Design review of a minibinder against a PfkB family carbohydrate kinase

The starting design was a 66-residue minibinder, built from a small sheet and a helix and directed at a PfkB family carbohydrate kinase from Actinomycetes. All structures and binding outcomes described here were computed, and none was measured.

Target sequence: MLAEAGPQAAPDLLKPNAEELTQLGGGDPEELEAAAAAGDLRPTVVSARRLLERGVGAVLTTLGGSGAVLVTAEGAWFGRAPKITVRSTVGAGDSALSGYLLGSLRGLPERDRVALAVAYGSAAAQLPGTGLPGPDHVDPSGVETSDIHL

Starting design: MSFAFLMRVYSDPDSLSLILYLIDSNGKRDRRIIDLSPIKDEDDDKKLVEAIRDFTKEVEEKRKRR

Here is the predicted structure of the unmutated complex.
């Protein structure tokens, strides 16, 4: 079946936080987070590219209040998290994954998938507890995106 | 417990399926297959968000019991 046909196949997408990314792709998670907070996403891209070398199709790294970085064979994109009042970070990563998946299913370009992921994660963080953001809570046009060049 | 999502999207002639993985730091995997049709409206979007959150919550609760 499809699930067992790919034990050698790398995943189409991996969505780590900084600590999980460095466990798999190398680097220091505190350095990645500090660099991201200072506007330098290159350490994140370097670590994620090592996973692509192992066959992973895309890596979407969540960086908390800094935003998220998507790395694929086509390039690397940063979505900057908007300034928000954080009520709960529980489930923000799940919501960011959901936003990416929705963008992918809609056929959006990579930049717009990152924007949607960050918008969903930010919306979730503004909700109390483990509340689930709906489309009405999500504004991807408010997410500043940029290309990352090594 | 740390989460990493490994996701594979497979398509076949009649449907689109998502295979979602949650992997802890020891490489232990929990898996869920989500059968999706093409997205047609906001109700389908919300179902995907909910399915992912439900799966994650289920795995978190299971792993806390150890």
């Amino acid at each position: 079946m499809l699930a067992e046909a790919g034990p050698q196949a790398a995943p189409d997408l991996l969505k780590p936080n900084a600590e999980e990314l460095t466990q798999l792709g190398g680097g220091d998670p505190e350095e990645l987070e500090a660099a991201a907070a200072a506007g330098d996403l290159r350490p994140t891209v370097v670590s994620a590219r090592r996973l692509l070398e192992r066959g992973v199709g895309a890596v979407l790294t969540t960086l908390g209040g800094s935003g998220a970085v998507l790395v694929t064979a086509e390039g690397a994109w940063f979505g900057r998290a908007p300034k928000i009042t954080v009520r709960s970070t529980v489930g923000a990563g799940d919501s960011a994954l959901s936003g990416y998946l929705l963008g992918s299913l809609r056929g959006l370009p990579e930049r717009d998938r990152v924007a949607l992921a960050v918008a969903y994660g930010s919306a979730a963080a503004q909700l109390p507890g483990t509340g689930l953001p709906g489309p009405d809570h999500v504004d991807p046009s408010g997410v500043e995106t940029s290309d990352i060049h090594l | 417990m740390s989460f990493a999502f490994l996701m594979r999207v497979y398509s076949d002639p009649d449907s689109l399926s998502l295979i979602l993985y949650l992997i802890d730091s020891n490489g232990k995997r929990d898996r869920r297959i989500i059968d999706l049709s093409p997205i047609k409206d906001e109700d389908d979007d919300k179902k995907l968000v909910e399915a992912i959150r439900d799966f994650t919550k289920e795995v978190e609760e299971k792993r806390k019991r150890r």

The binder sat mainly against the target helix that includes D94 through R106. From its own helix, L48, V49 and I52 rested on the target's L97, S98, L101, L102 and Y120. Polar contacts flanked this patch: binder D45 formed a salt bridge with target R106, while binder R53 and T56 engaged target D94. Binder E50 and R53 lay against target L132. Outside the helix, binder L20 met target L97, and the loop residues L36 and I39 met target L105. Each trial applied substitutions to the incumbent, the best design up to that point, and was judged against it.

Trial 1. Carrying D41S, the binder was predicted to attach to the target more firmly. D41, in the loop before the binder's helix, had no steady contact with the target, and the serine only grazed target R106. The larger change lay farther along the helix, where binder R53 gained hydrogen bonds to target S95 and to the backbone of G91 and T130. The serine may have let the helix settle differently, since its own contact explained little. D41S was carried forward.

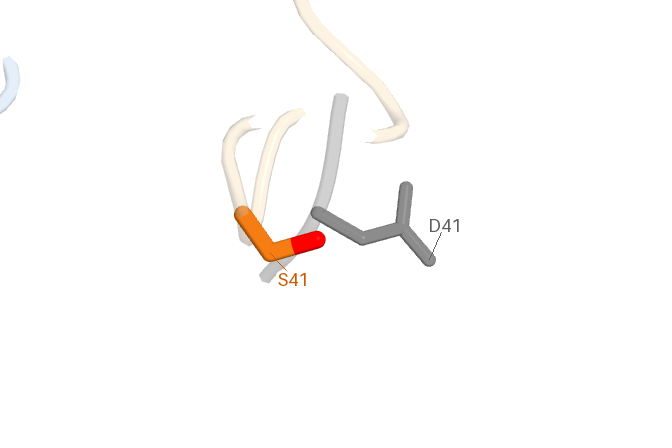
D41S, with no target residue near enough to draw; close-ups show the old side chain in gray, the new one in orange and target residues in blue. Throughout, dashed lines are the polar contacts of just the one model drawn; some don't hold up in repeat predictions, and the text doesn't count them.

Trial 2. After A4L+R8K, the predicted affinity was higher. Both positions lay in the binder's first strand. A4 had rested on target P11, whereas L4 lay against P16 and E20 and made a backbone hydrogen bond to E20. R8 had only brushed target A9 and D12; K8 met P11, hydrogen-bonded to the A10 backbone and formed a salt bridge with D12. Binder S2 also gained a hydrogen bond to target N17, and binder M7 reached target Y100. The strand appeared to have shifted along the target into a better fit, though neither substitution could be credited alone. Both were kept.

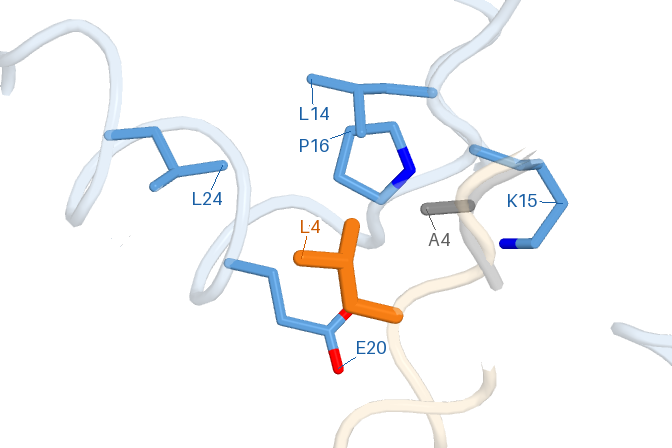
A4L, with the old binder laid onto the new pose, beside target L14, K15, P16, E20 and L24.

Trial 3. The computed outcome for L4F+V49E, against the incumbent, was a large loss. F4 kept none of the leucine's steady contacts with target P16 and E20. Nearby, binder S2 lost target N17, and binder F5 lost G93 and D94. In the helix, V49 had sat against target S98, Y120 and L132; E49 gave up Y120 but added P133 and a hydrogen bond to S95. A ring too bulky for the strand's position or a charge in a largely nonpolar site could each have been costly, and the trial did not separate them. Neither was kept.

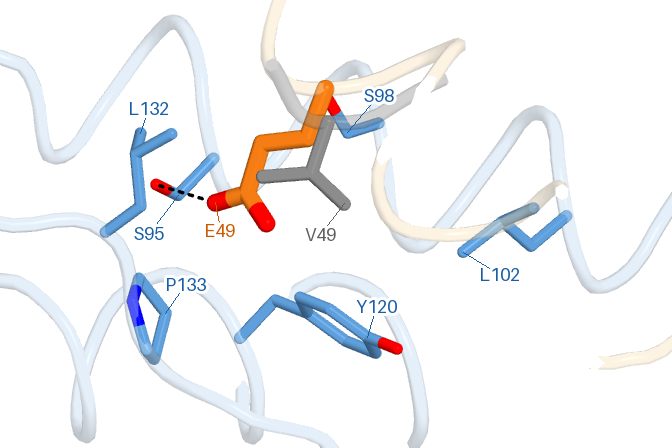
V49E among target S95, S98, L102, Y120, L132 and P133.

Trial 4. The S2D+I52E variant was predicted to bind far more weakly than the incumbent. Binder S2 had hydrogen-bonded to target N17, and I52 had fitted against target D94, L97 and S98. The variant could not be placed with confidence, so there were no new contacts to read. A carboxylate at 52 would plausibly be poorly solvated beside L97 and repelled by D94, but the aspartate at 2 may also have contributed. The pair was dropped.

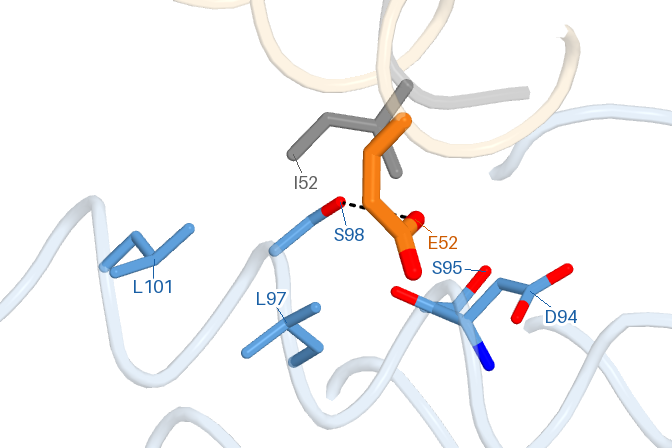
I52E with target D94, S95, L97, S98 and L101.

Trial 5. With F3H+R53Y, the binder was expected to attach less firmly. Histidine at 3, like the phenylalanine before it, made only glancing contact with target K15 and E20. R53 had formed a salt bridge with target D94 and hydrogen bonds to S95 and the backbone of G91, T130 and G131. Y53 merely leaned on T130 and L132. Binder K46 gained contacts with target L132 and G134, while F5 and V49 lost some packing. Tyrosine lacks arginine's charge and its fan of hydrogen-bond donors, which made R53Y the likelier cause, although it was not tested alone. The incumbent stayed.

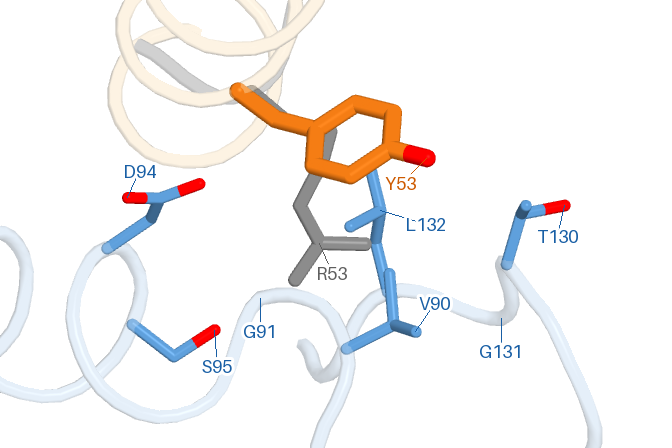
R53Y near target G91, D94, S95, T130, G131 and L132.

Trial 6. After L36R, the modelled affinity was much lower. This binder loop leucine had only lightly touched target L105, and the arginine made no steady contact. Binder L16 moved against L105, but binder M7, K46 and L48 lost their contacts with target Y100, L132 and L102, respectively. So faint an original contact did not explain so large a loss. The spread of the changes suggested that the leucine helped hold the binder's interface residues in place. L36 was retained.

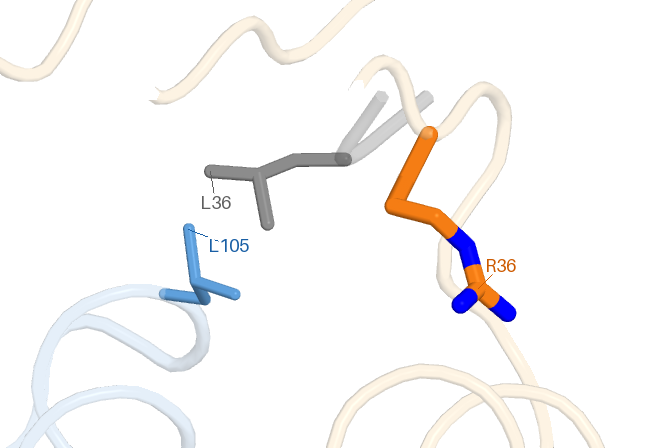
L36R beside target L105.

Trial 7. For L6F+I52F, the predicted outcome relative to the incumbent was a loss. Binder F6 lay on target P11 and L14, as the leucine had. F52 kept target L97 and S98 but exchanged D94 for L101. Around it, binder L20 lost target L97, and binder M7 moved from Y100 to L97. The rearrangement suggested that a ring at 52 crowded the middle of the interface, though a cost from F6 could not be excluded. Both substitutions were discarded.

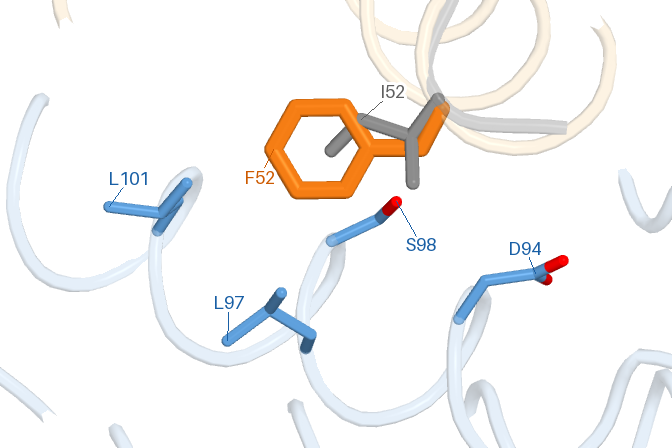
I52F with target D94, L97, S98 and L101.

Trial 8. Binding of the E42K variant was computed to be on par with that of the incumbent. E42, early in the binder's helix, had skimmed target R106 and P135, and K42 skimmed only R106. Binder K46 traded target L132 for P135, and binder K8 and V49 each shed some packing. That a charge reversal near an arginine mattered so little implied a peripheral position, probably open to solvent. It was not adopted.

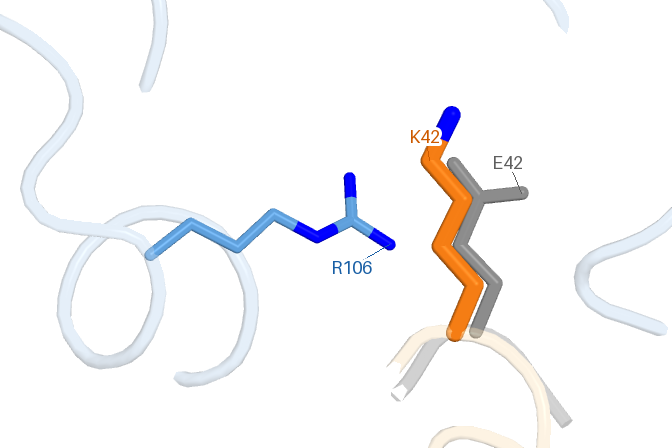
E42K near target R106.

Trial 9. Carrying M7V+K46I, the binder was predicted to hold the target more firmly. V7 preserved the backbone hydrogen bonds to target D12 and L13 and the packing on L13, but lacked methionine's reach to Y100 and L101. In the helix, K46 had rested on target L132, whereas I46 only brushed L132, P133 and G134. Binder V9 gained packing on target D12 and binder L36 on L105, while binder L48 lost L101. These contacts gave no clear reason for the gain. Valine's preference for strands may have steadied the backbone pairing, but its effect was not separated from that of K46I. Both entered the incumbent.

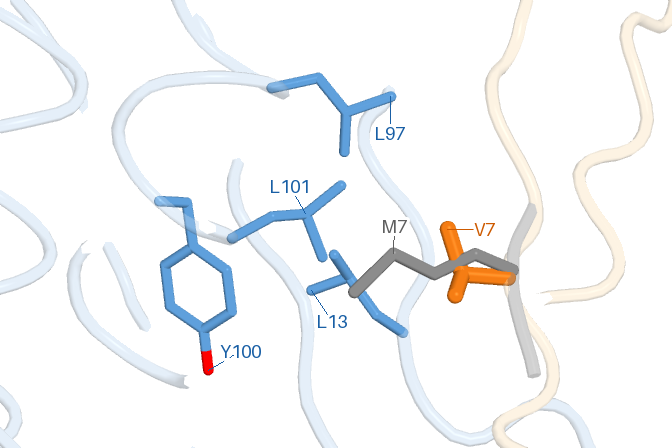
M7V with target L13, L97, Y100 and L101.

Trial 10. After I23V, the predicted affinity was about the same. Neither side chain at this position in the binder's second strand touched the target steadily. Binder S2 lost a hydrogen bond to target E20, with no evident cost. The incumbent was unchanged.

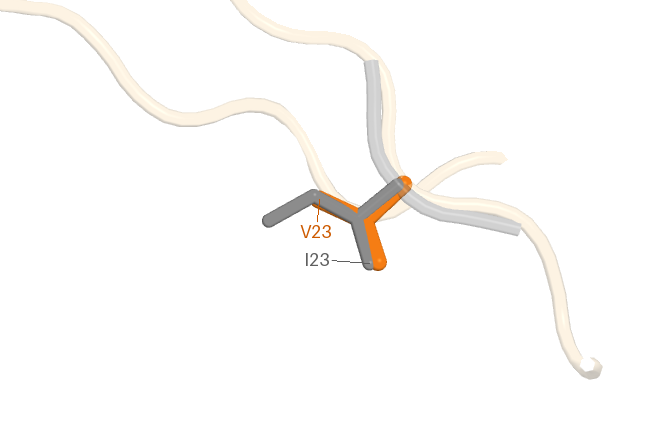
I23V, with no target residue close enough to draw.

Trial 11. The modelled outcome for Y21W, set against the incumbent, was a wash. This position, also in the second strand, had no steady target contact with either ring, so the larger aromatic surface apparently found nothing to cover. Y21 stayed.

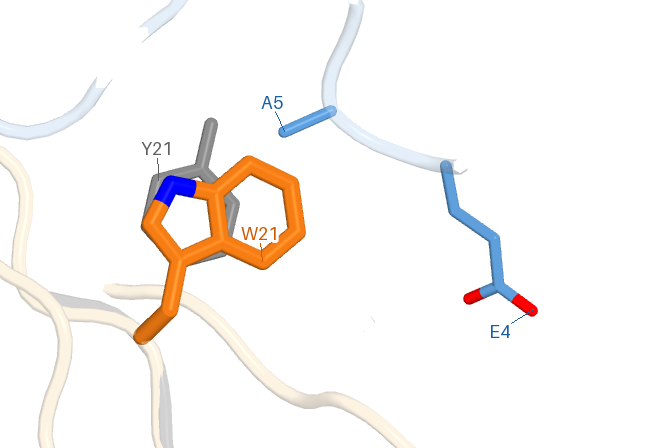
Y21W with target E4 and A5.

Trial 12. The L6I variant was predicted to bind about as well as the incumbent. Isoleucine rested on target P11 and L14 just as leucine had. The site seemed to accept either branching pattern in a nonpolar side chain of this size. L6 was retained.

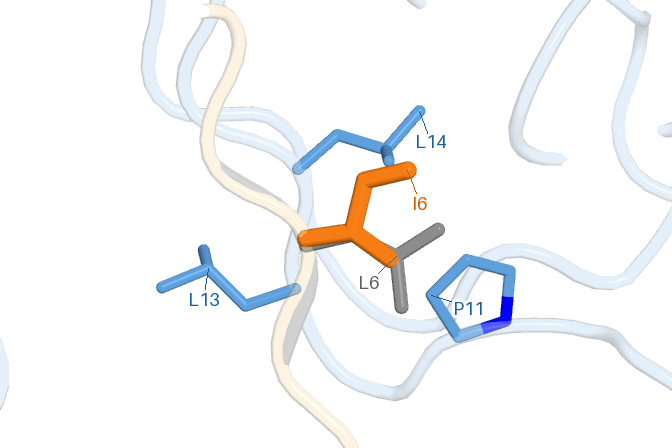
L6I beside target P11, L13 and L14.

Trial 13. With K47L, the binder was expected to attach with equal firmness. Although it belonged to the interface helix, position 47 made no steady target contact as lysine or leucine, so the added hydrophobicity had no partner there. Elsewhere, binder R29 gained a salt bridge with target E4, and binder V49 lost P133. The substitution was not kept.

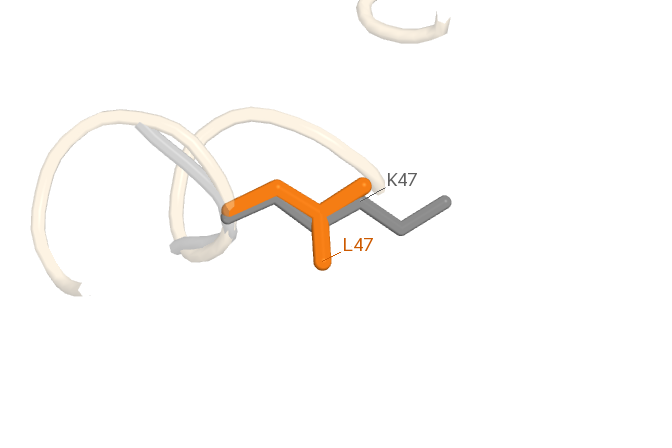
K47L, with no target residue within drawing range.

Trial 14. After E50D, the computed affinity was essentially unchanged. The shorter acid still lay against target L132, and binder V49 again lost P133. Neither acid formed a salt bridge with the target, which may be why length mattered little. E50 remained.

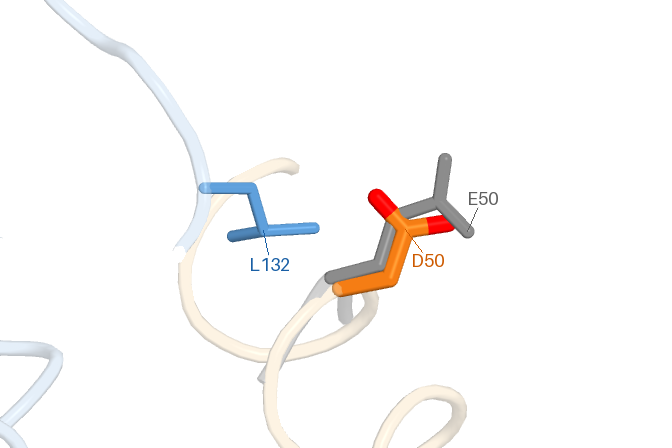
E50D next to target L132.

Trial 15. For R29V+I33V, the comparison with the incumbent was predicted to be a wash. Both positions lay in the binder's third strand and had no steady contact with the target before or after, consistent with the lack of effect. Neither was carried forward.

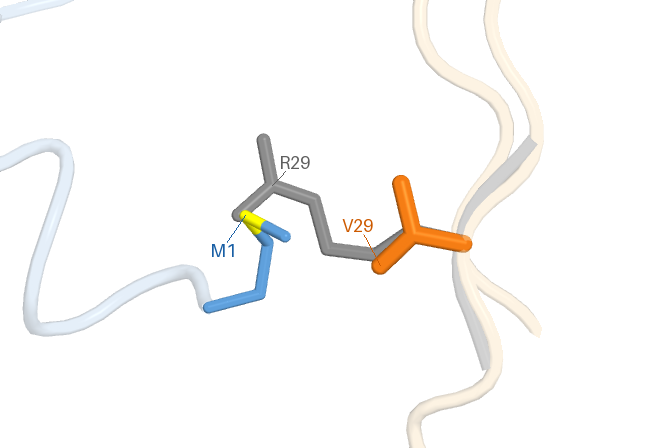
R29V with target M1.

Trial 16. Binding of the L6I+I52V variant was modelled as comparable to the incumbent's. Binder I6 again met target P11 and L14. V52 kept target D94 but fell short of L97 and S98, while binder L48 regained L101. Since L6I alone had been neutral, valine appeared to be tolerated at 52. A slightly smaller aliphatic residue thus seemed easier to accommodate than a ring or an acid, though those had also come with other substitutions. The incumbent stood.

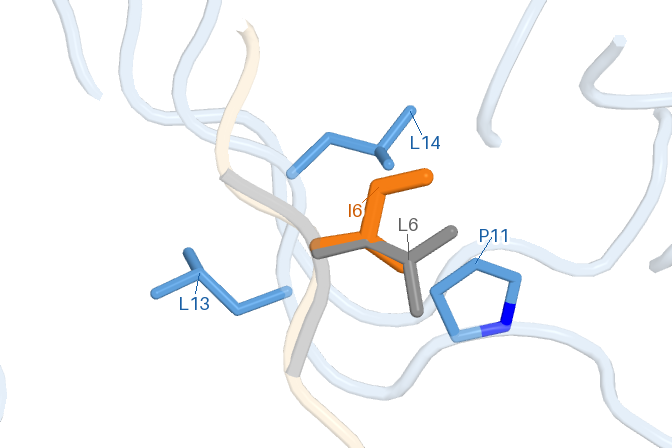
L6I alongside target P11, L13 and L14.

Trial 17. Carrying S2A, the binder was predicted to attach about as firmly as before. Alanine lost the serine's hydrogen bonds to target N17 and E20 and only grazed those residues. Bonds near a chain end, where water competes readily, may be worth little. Their loss alone was therefore unlikely to explain the S2D+I52E result, although a cost from aspartate's charge remained possible. S2 was kept.

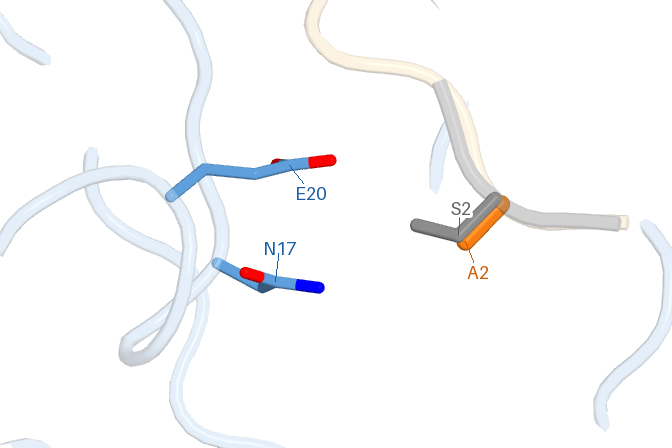
S2A near target N17 and E20.

Trial 18. After V9W+R29V, the expected affinity was about the same. Binder W9 kept the valine's backbone hydrogen bond and packing with target D12, and extended to L101, S104 and L105. Position 29 again made no steady contact. The broader footprint brought no predicted benefit, for reasons the contacts did not reveal. The pair was not adopted.

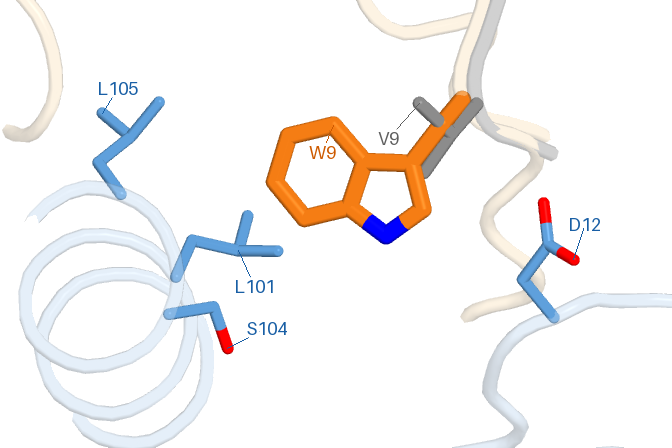
V9W with target D12, L101, S104 and L105.

Trial 19. The predicted outcome for I23V+R29V, relative to the incumbent, was a wash. Neither binder strand position engaged the target steadily, before or after, in agreement with the earlier trials at these sites. Neither substitution was kept.

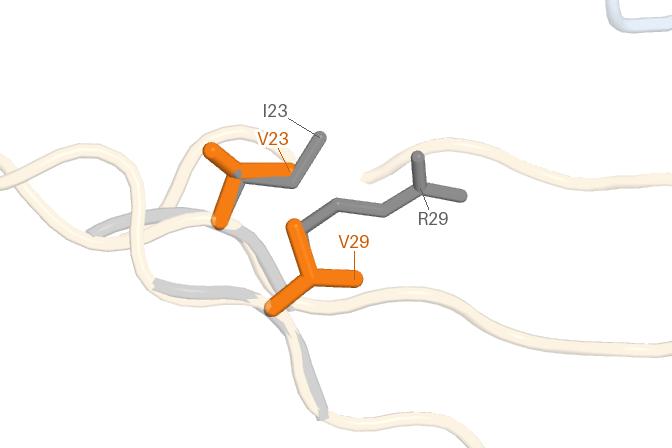
I23V+R29V, with no target residue near enough to draw.

The best design overall was the one from trial 9, carrying A4L+M7V+R8K+D41S+K46I. It was predicted to bind far better than the starting design, and its interface was modelled with confidence.

Final design: MSFLFLVKVYSDPDSLSLILYLIDSNGKRDRRIIDLSPIKSEDDDIKLVEAIRDFTKEVEEKRKRR

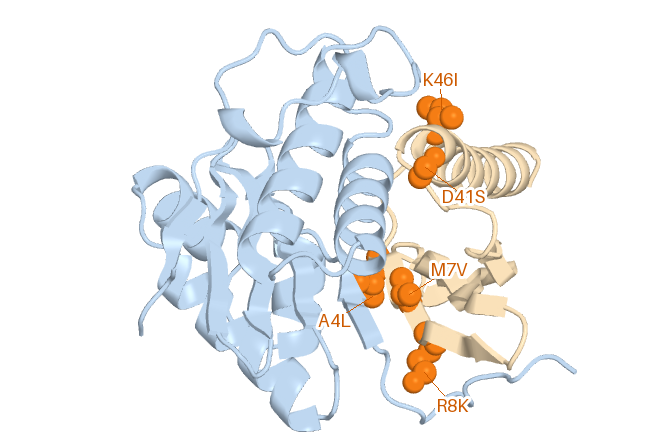
The whole final complex, with the target in pale blue, the binder in pale orange and side chains that differ from the start as orange spheres.

The predictions favored a binder that engaged this target with both a strand and a helix. The strand paired through the backbone of F5, V7 and V9 with target D12, L13 and K15. Its preferred side chains were nonpolar: leucine at 4 against target P16 and E20, leucine or isoleucine at 6 against P11 and L14, and valine at 7 against L13, with F5 reaching across to G93, D94 and L97. Lysine at 8 and isoleucine at 46 belonged to favored pairs, without individual proof of their worth.

Along the target helix, the predictions favored aliphatic residues of moderate size: binder L48, V49 and isoleucine or valine at 52, supported by L18, L20, L36 and I39. At the polar edges, the best design kept arginine at 53 to address target D94, S95 and the surrounding backbone, with T56 and K57 bonding to target D94 and T130, and D45 paired with target R106. Serine was favored over aspartate at 41.

The clearest thing to avoid was arginine in place of binder L36. Acids at 49 or 52, phenylalanine at 4 or 52 and tyrosine at 53 also warranted caution, though each was seen only in a disfavored pair. The substitutions tried at binder positions 21, 23, 29, 33, 42, 47 and 50 left predicted binding about where it was, as did the extra contact surface of a tryptophan at 9.